# Substitutions in a nanobody against a nuclear transport factor 2 family protein

The target was a nuclear transport factor 2 family protein from Sphingomonadaceae.

Target sequence: MPEEPFTPAEMERLRDLLVRDEIMQCLYRYARGLDRHDDDLIASAFWPDAEVNYLEDFSGPRDPFVDWGNELHESKYEIHQHHLTTQNIDVDGDVAHVESYVIYMLRSPEKLQYLGSGRYIDKCERRDGVWRIALREFVPEMRIAVEDGSSYERADPPGPSFWDRRDISYQRPMRRRNGEE

Starting nanobody, numbered sequentially along the chain: QWQLVESGGGLVQAGGSLRLSCTASGRKFYALAIGWYRQTAGNEREWVAYIASSGTTRYADSVKGRFTISRDNAKNTVYLQMNSLKPEDTAVYYCAAGVIFMGDLRDPDRYDSWGQGTPVTVSS

The predicted pose of the binder on its target:
């Protein structure tokens, strides 16, 4: 803690940073939820009445979107990762407009690989002290096919990546992987 | 995995109409994109129309203005209304379904499941 109290201007800036962090963490719950197949975590990023628009691929409310996203990833890919990168957050009271760049990596069971990019354009709302997405527009921009040059293969015993609670990222407290559970 | 059943094919005179149906078994029908394809002997399947999960429709140039694709999510069914039929529309018609993201819905390789096909013959 600083030895001196924050000025009123600094306090205002700190409150703004806390809001921005809460919004950022909300968007990270979405990305983690998708990549761990954690439906509750995905849904927690959106208000129950949220509208989600992915152009032709999907348009509708939150719960059908969660179902669509899971069906897509489970049926098409053996590996997928969503990386939120640059974020631009414009907060105005209980509404925030957020642009999040996303880079995503996909691999099918047939080893077809894709590197793609786009932007999540989100209207977030604070309701009862909690920030979640109320409207999402996905803007796809690029997707390239990547030649199969991967040299990483999962060894036996099973690797650390799971789409359920066995994934080490859920372990609390975290324990060294090589020990007995 | 989805099971798809086509129906509604048959013999019709040129200028006539037919309505094909594609019924999918399973839950989450609203998440599916559905495409119609047709095939004549010795040729690759030709894309005819699709209806995306969003409800967006697209048509091959050869059928625009004559064919209409629609969906009834309550009945797990997609329809292809074919009007002003021509002898060149004669083919076996197939429906296909999949959950698709940023894929070309005209590309048959994007779809996960296929129906058995329903023959359509348009006589002159």

Every structure and every effect on binding described here came from computation rather than experiment.

## 1. Methionine 102 to glutamine, arginine 110 to glutamate

With these two CDR3 substitutions, predicted binding got better. Gln102 kept methionine's backbone hydrogen bond to target Asp57, added another to Arg143, and both hydrogen-bonded to and rested against target Tyr104, though it lost contact with Pro140. An amide can form strong hydrogen bonds that methionine's side chain cannot. Glu110 reversed a charge but kept the backbone hydrogen bond to target Lys76. Neither substitution was tested alone, and both were carried forward into the parent sequence, the best design so far.

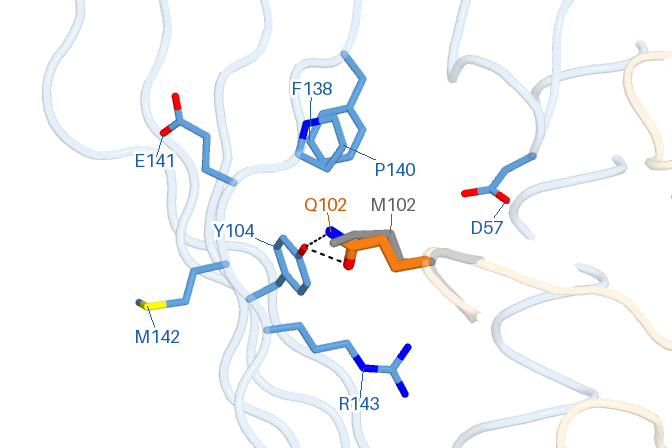
Methionine 102 to glutamine, with the old side chain gray, the new one orange, and target residues including Asp57, Tyr104 and Arg143 blue. Each close-up shows one of several predicted models, with close polar atoms joined by dashes; only those that persist from model to model count as bonds in the text.

## 2. Tyrosine 50 to asparagine

This CDR2 candidate was predicted to bind about as tightly as the parent sequence. Tyr50 had lain against target Glu56 and hydrogen-bonded to it, whereas the shorter asparagine made no lasting contact. Nanobody Phe101 gained contact with target Asp57, so the loss may have been either unimportant or offset. Tyr50 was retained.

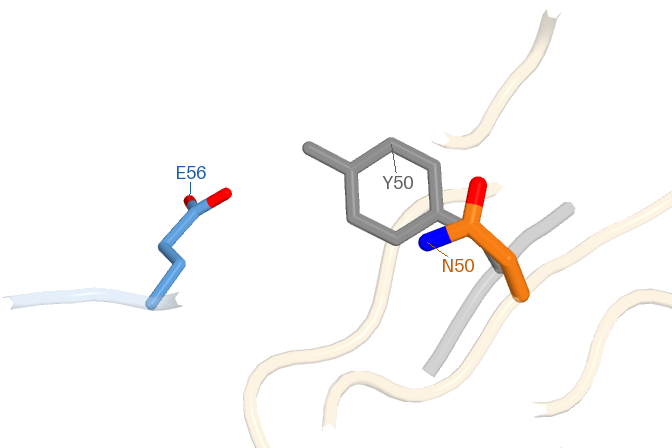
Tyrosine 50 to asparagine, beside target Glu56.

## 3. Valine 99 to tyrosine

Following this CDR3 substitution, modelled binding was enhanced. Both side chains sat against Glu71 and Leu72 on a target helix, so the contacts alone did not explain the gain. The longer side chain may have covered that surface more fully. Tyr99 joined the parent sequence.

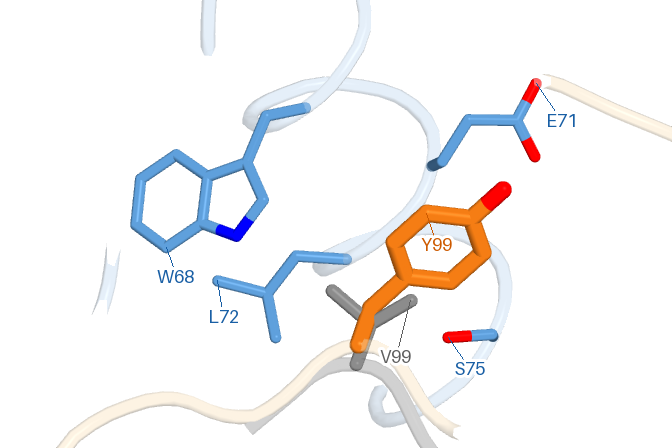
Valine 99 to tyrosine, with target Trp68, Glu71, Leu72 and Ser75.

## 4. Alanine 31 to valine, leucine 105 to tyrosine

What this pair did to computed binding was improve it. In CDR1, Ala31 had touched only target Trp68, while the bulkier valine also reached Pro64 and Asp67. In CDR3, Leu105 had merely grazed target Glu56, while tyrosine, with its hydroxyl, hydrogen-bonded to Asp57.

Elsewhere, nanobody Arg27 gained a salt bridge to target Glu74, Tyr99 a backbone hydrogen bond to target Lys76, and Gln102 contact with target Pro140. The credit could not be divided, and both substitutions entered the parent sequence.

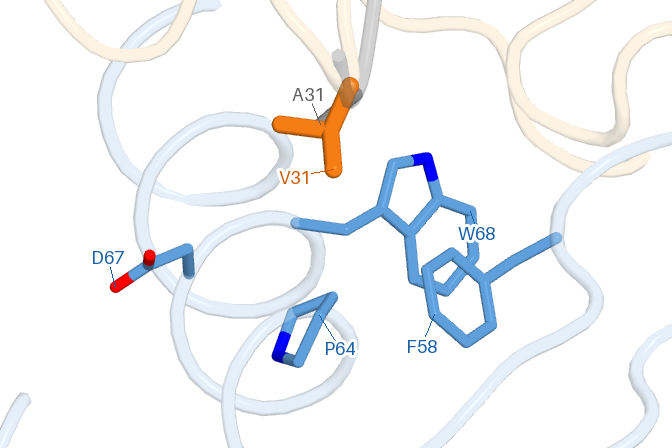
Alanine 31 to valine, with target Phe58, Pro64, Asp67 and Trp68.

## 5. Tyrosine 105 to lysine

On this prediction, lysine at 105 made binding essentially no different. It replaced tyrosine's hydrogen bond to target Asp57 with a salt bridge and leaned against Glu56. One polar partner for this acidic patch apparently served as well as another. Nanobody Val31 gained contact with target Phe58, and Arg27 lost its bridge to target Glu74. The parent sequence kept Tyr105.

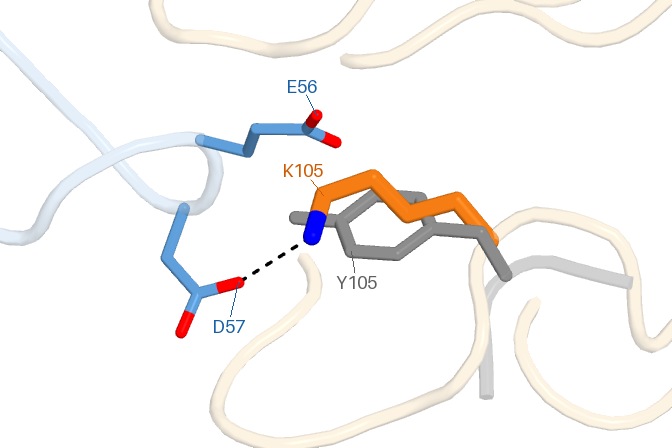
Tyrosine 105 to lysine, beside target Glu56 and Asp57.

## 6. Tyrosine 105 to isoleucine

When it came to isoleucine at 105, predicted binding got worse. This hydrocarbon side chain could not hydrogen-bond to target Asp57 and found no stable contact. Nanobody Tyr50 also lost its hydrogen bond to target Glu56. Taken with the leucine, tyrosine and lysine designs, this suggested that position 105 benefited from a donor long enough to reach Asp57. Tyr105 stayed.

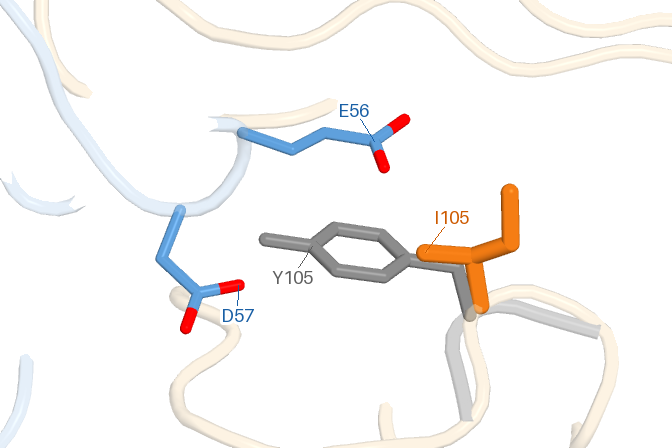
Tyrosine 105 to isoleucine, beside target Glu56 and Asp57.

## 7. Isoleucine 100 to lysine

This CDR3 candidate was modelled as a far looser binder than the parent sequence. Ile100 had only brushed target Asp57, Trp68, Leu72 and Lys76, and lysine formed a salt bridge with Asp57. However, nanobody Arg27 lost its bridges to target Glu71 and Glu74, and Val31 lost contact with target Pro64. The new charge pair may have come at the expense of the wider fit, despite some other gained contacts. The candidate was dropped.

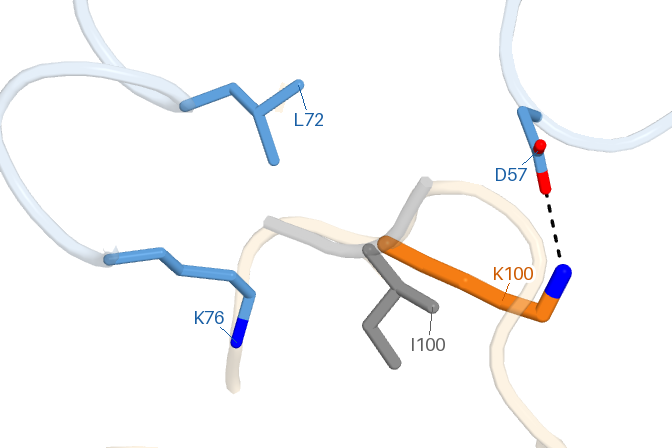
Isoleucine 100 to lysine, with target Asp57, Leu72 and Lys76.

## 8. Tyrosine 30 to tryptophan

Following this CDR1 substitution, predicted binding was reduced. Tryptophan still lay against target Pro64 and Asp67 but lacked tyrosine's hydrogen bond to Asp67, and the neighbouring nanobody Val31 lost touch with Pro64. The larger ring probably could not replace a well-placed hydroxyl. Tyr30 was kept.

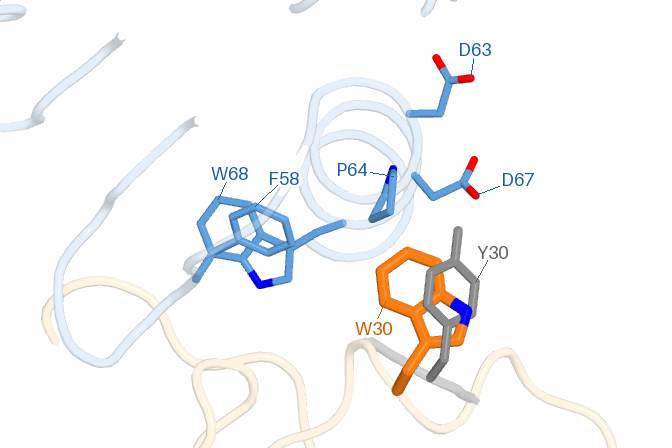
Tyrosine 30 to tryptophan, with target residues including Pro64, Asp67 and Trp68.

## 9. Serine 53 to methionine, serine 54 to arginine

Relative to the parent sequence, these CDR2 substitutions greatly reduced computed binding. Ser54 had paired backbone to backbone with target Glu56. Arginine lost that pairing, instead hydrogen-bonding to target Asn53 and the Leu55 backbone. Met53 reached target Phe58, where serine had made only glancing contacts, while nanobody Arg27 lost its salt bridges. The added bulk may have prevented a close backbone approach, though neither substitution could be blamed alone. Both serines stayed.

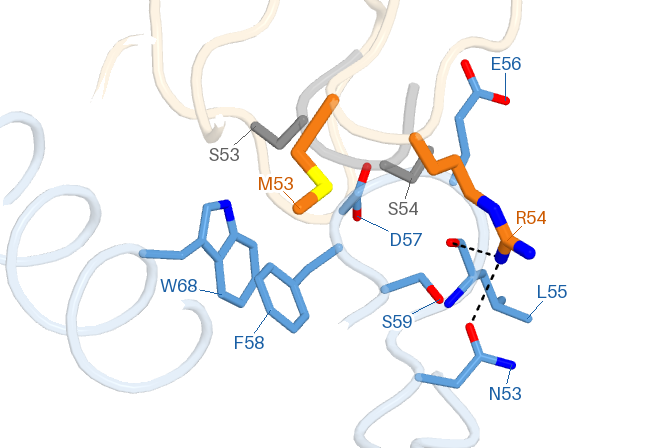
Serine 53 to methionine and serine 54 to arginine, with target residues including Asn53, Leu55, Glu56 and Phe58.

## 10. Serine 54 to asparagine, isoleucine 100 to proline

On this prediction, the two substitutions made binding weaker. Asn54 still touched target Glu56 but, like arginine, traded the backbone pairing for a hydrogen bond to the target's Leu55 backbone. Pro100 made only faint contacts, and adjacent Tyr99 lost its backbone hydrogen bond to target Lys76. Either change could have been responsible, and neither was adopted.

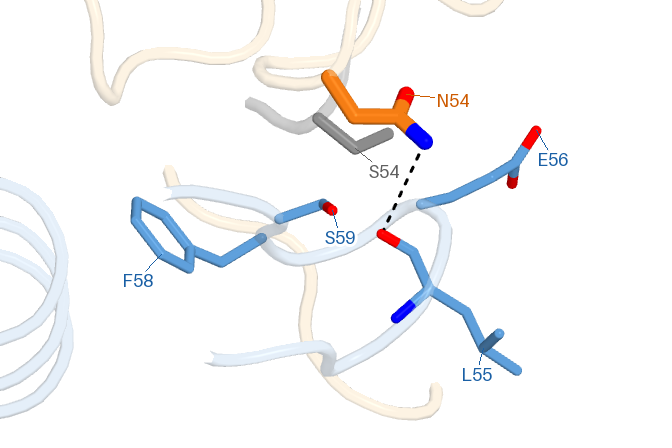
Serine 54 to asparagine, with target Leu55, Glu56, Phe58 and Ser59.

## 11. Isoleucine 100 to glycine, glutamine 102 to methionine

With this pair, modelled binding got worse. Restoring methionine removed the hydrogen bond to target Tyr104 and the backbone bond to Arg143, reversing the gains seen in the first candidate. Gly100 scarcely met the target and may have made CDR3 more flexible. The result was consistent with a useful role for Gln102 without isolating it. The parent sequence was unchanged.

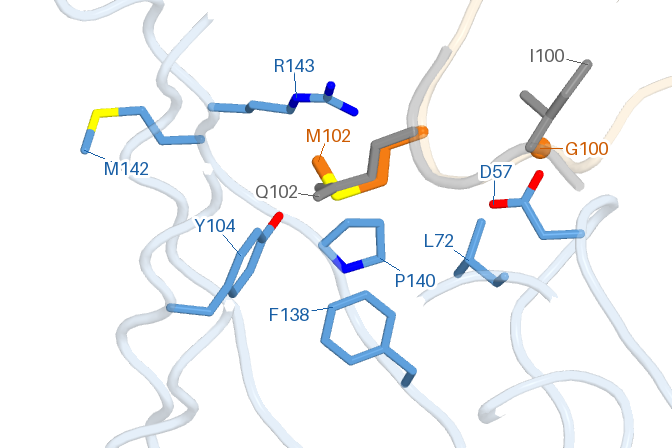
Isoleucine 100 to glycine and glutamine 102 to methionine, with target residues including Asp57, Tyr104 and Arg143.

## 12. Isoleucine 100 to proline, glutamine 102 to glycine

This candidate was predicted to bind more loosely than the parent sequence. Lacking a side chain, Gly102 kept only the backbone hydrogen bond to target Arg143, giving up Asp57, Tyr104 and Pro140. Pro100 had no persistent contact, and nanobody Ser54 lost its backbone pairing with target Glu56. The two effects could not be separated, and both substitutions were discarded.

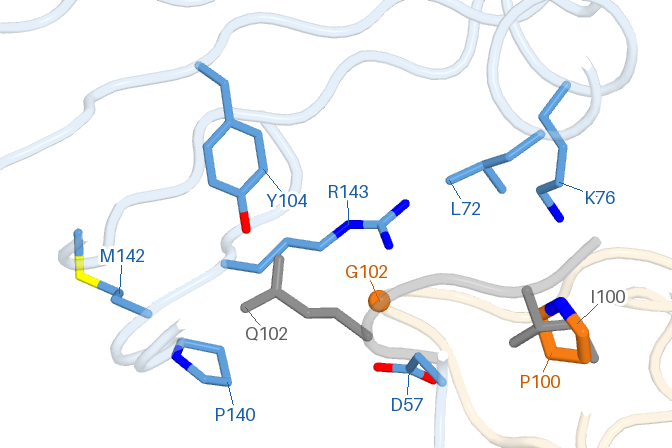
Isoleucine 100 to proline and glutamine 102 to glycine, with target residues including Asp57, Tyr104, Pro140 and Arg143.

## 13. Arginine 27 to lysine, isoleucine 100 to histidine

Following these substitutions, computed binding was reduced. Arg27 in CDR1 had formed salt bridges with target Glu71 and Glu74, but lysine held neither despite carrying the same charge. Arginine's longer, forked side chain may have spanned the acids more easily. His100 gained a hydrogen bond to target Asp57, while nanobody Tyr50 lost its bond to target Glu56. The cost could have come from either position, and neither change was kept.

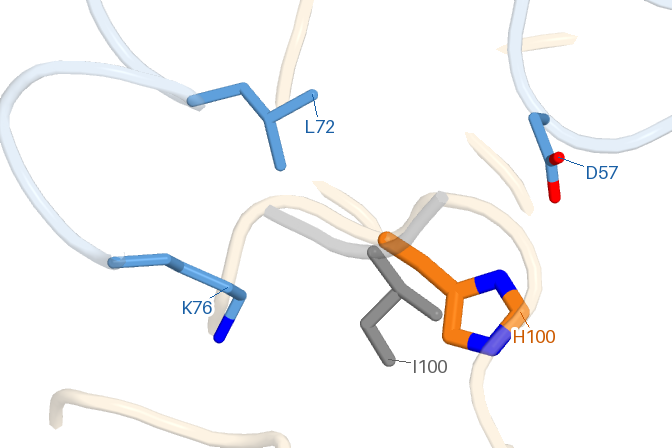
Isoleucine 100 to histidine, with target Asp57, Leu72 and Lys76.

## 14. Isoleucine 100 to asparagine

What asparagine at 100 did to predicted binding was reduce it sharply. Like isoleucine, it only skimmed the target, so its own contacts did not explain the drop. Nanobody Arg27, Val31 and Tyr50 lost interactions, although Tyr99 gained some. Isoleucine's hydrophobic bulk may have supported the shape of CDR3 in a way that a similarly sized polar residue could not. Ile100 remained.

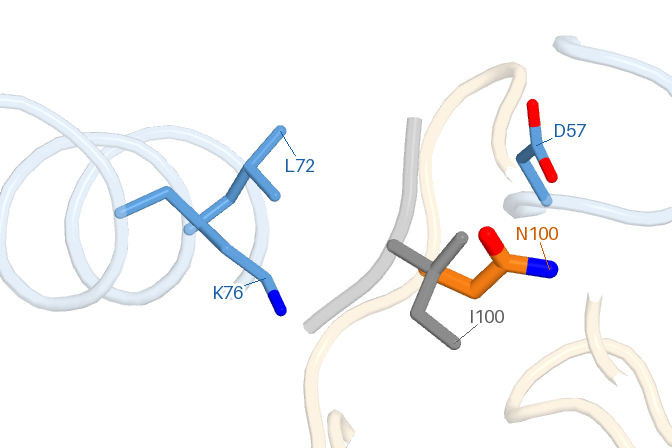
Isoleucine 100 to asparagine, with target Asp57, Leu72 and Lys76.

## 15. Tyrosine 99 to leucine

On this prediction, leucine at 99 left binding about the same. It preserved the contacts with target Glu71 and Leu72 and the backbone hydrogen bond to Lys76, suggesting that tyrosine's advantage over valine lay in reach rather than aromaticity. Nanobody Arg27 lost its bridge to target Glu74, and Val31 its contact with target Pro64, so those recurring losses alone probably did not explain the earlier setbacks. Tyr99 was retained.

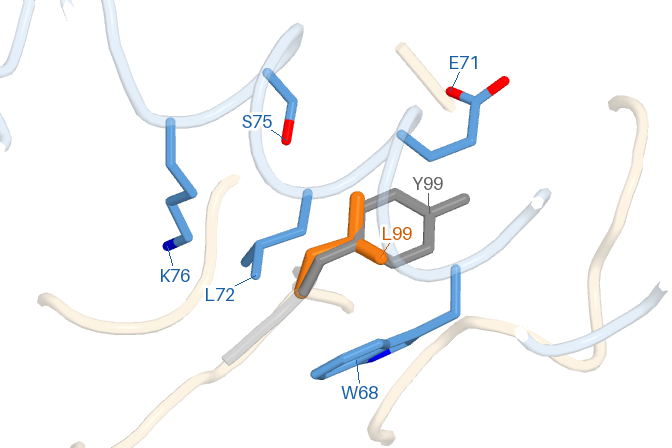
Tyrosine 99 to leucine, with target residues including Glu71, Leu72 and Lys76.

## 16. Isoleucine 100 to proline

When it came to proline alone, predicted binding got worse. Pro100 retained only a faint contact with target Asp57. Nanobody Arg27 lost its salt bridges, and Lys28 no longer rested on target Glu71. Proline's constrained backbone may have altered how CDR3 seated the nanobody. This substitution could therefore have accounted for the declines in candidates 10 and 12, and it was not adopted.

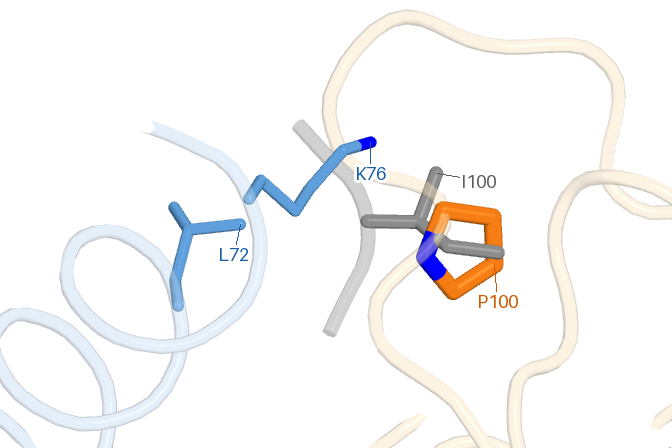
Isoleucine 100 to proline, with target Leu72 and Lys76.

## What the predictions favored

The best design was candidate 4, which differed from the start by Val31, Tyr99, Gln102, Tyr105 and Glu110. It was predicted to bind far better than the starting nanobody, with a confidently modelled interface.

Final sequence: QWQLVESGGGLVQAGGSLRLSCTASGRKFYVLAIGWYRQTAGNEREWVAYIASSGTTRYADSVKGRFTISRDNAKNTVYLQMNSLKPEDTAVYYCAAGYIFQGDYRDPDEYDSWGQGTPVTVSS

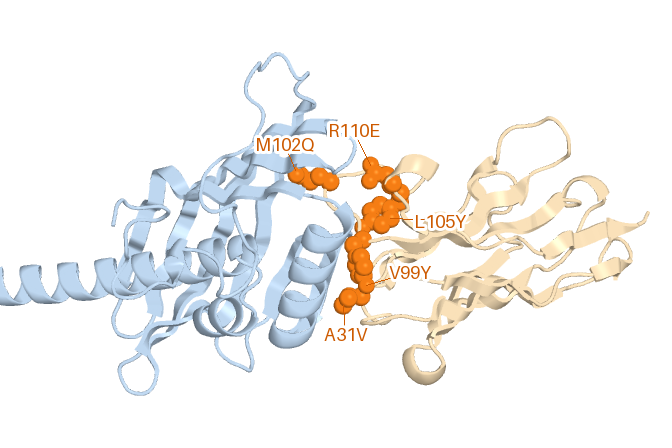
The whole final complex, with the target pale blue, the nanobody pale orange, and side chains that differ from the start as orange spheres.

Along the target's helical surface, from Pro64 to Lys76, the predictions favored nonpolar contact combined with polar partners for charged residues. On the nanobody, that meant tyrosine at 30 and a side chain larger than valine at 99, with Val31 adding contact and Arg27, Lys28 and Asp112 supplying salt bridges. Phe101, never varied, nestled among target Tyr54, Trp68, Leu72, Tyr104 and Phe138.

Around target Glu56 and Asp57, the favored designs had a small serine at 54 for backbone pairing, a donor such as tyrosine or lysine at 105, and glutamine at 102, which also reached target Tyr104 and Arg143. The evidence at 27, 31, 54 and 102 came only from paired substitutions.

The predictions argued against tryptophan at 30, combined bulk at 53 and 54, and a purely hydrophobic residue at 105. Above all, they favored keeping isoleucine at 100: although it hardly touched the target, every candidate that replaced it fared worse.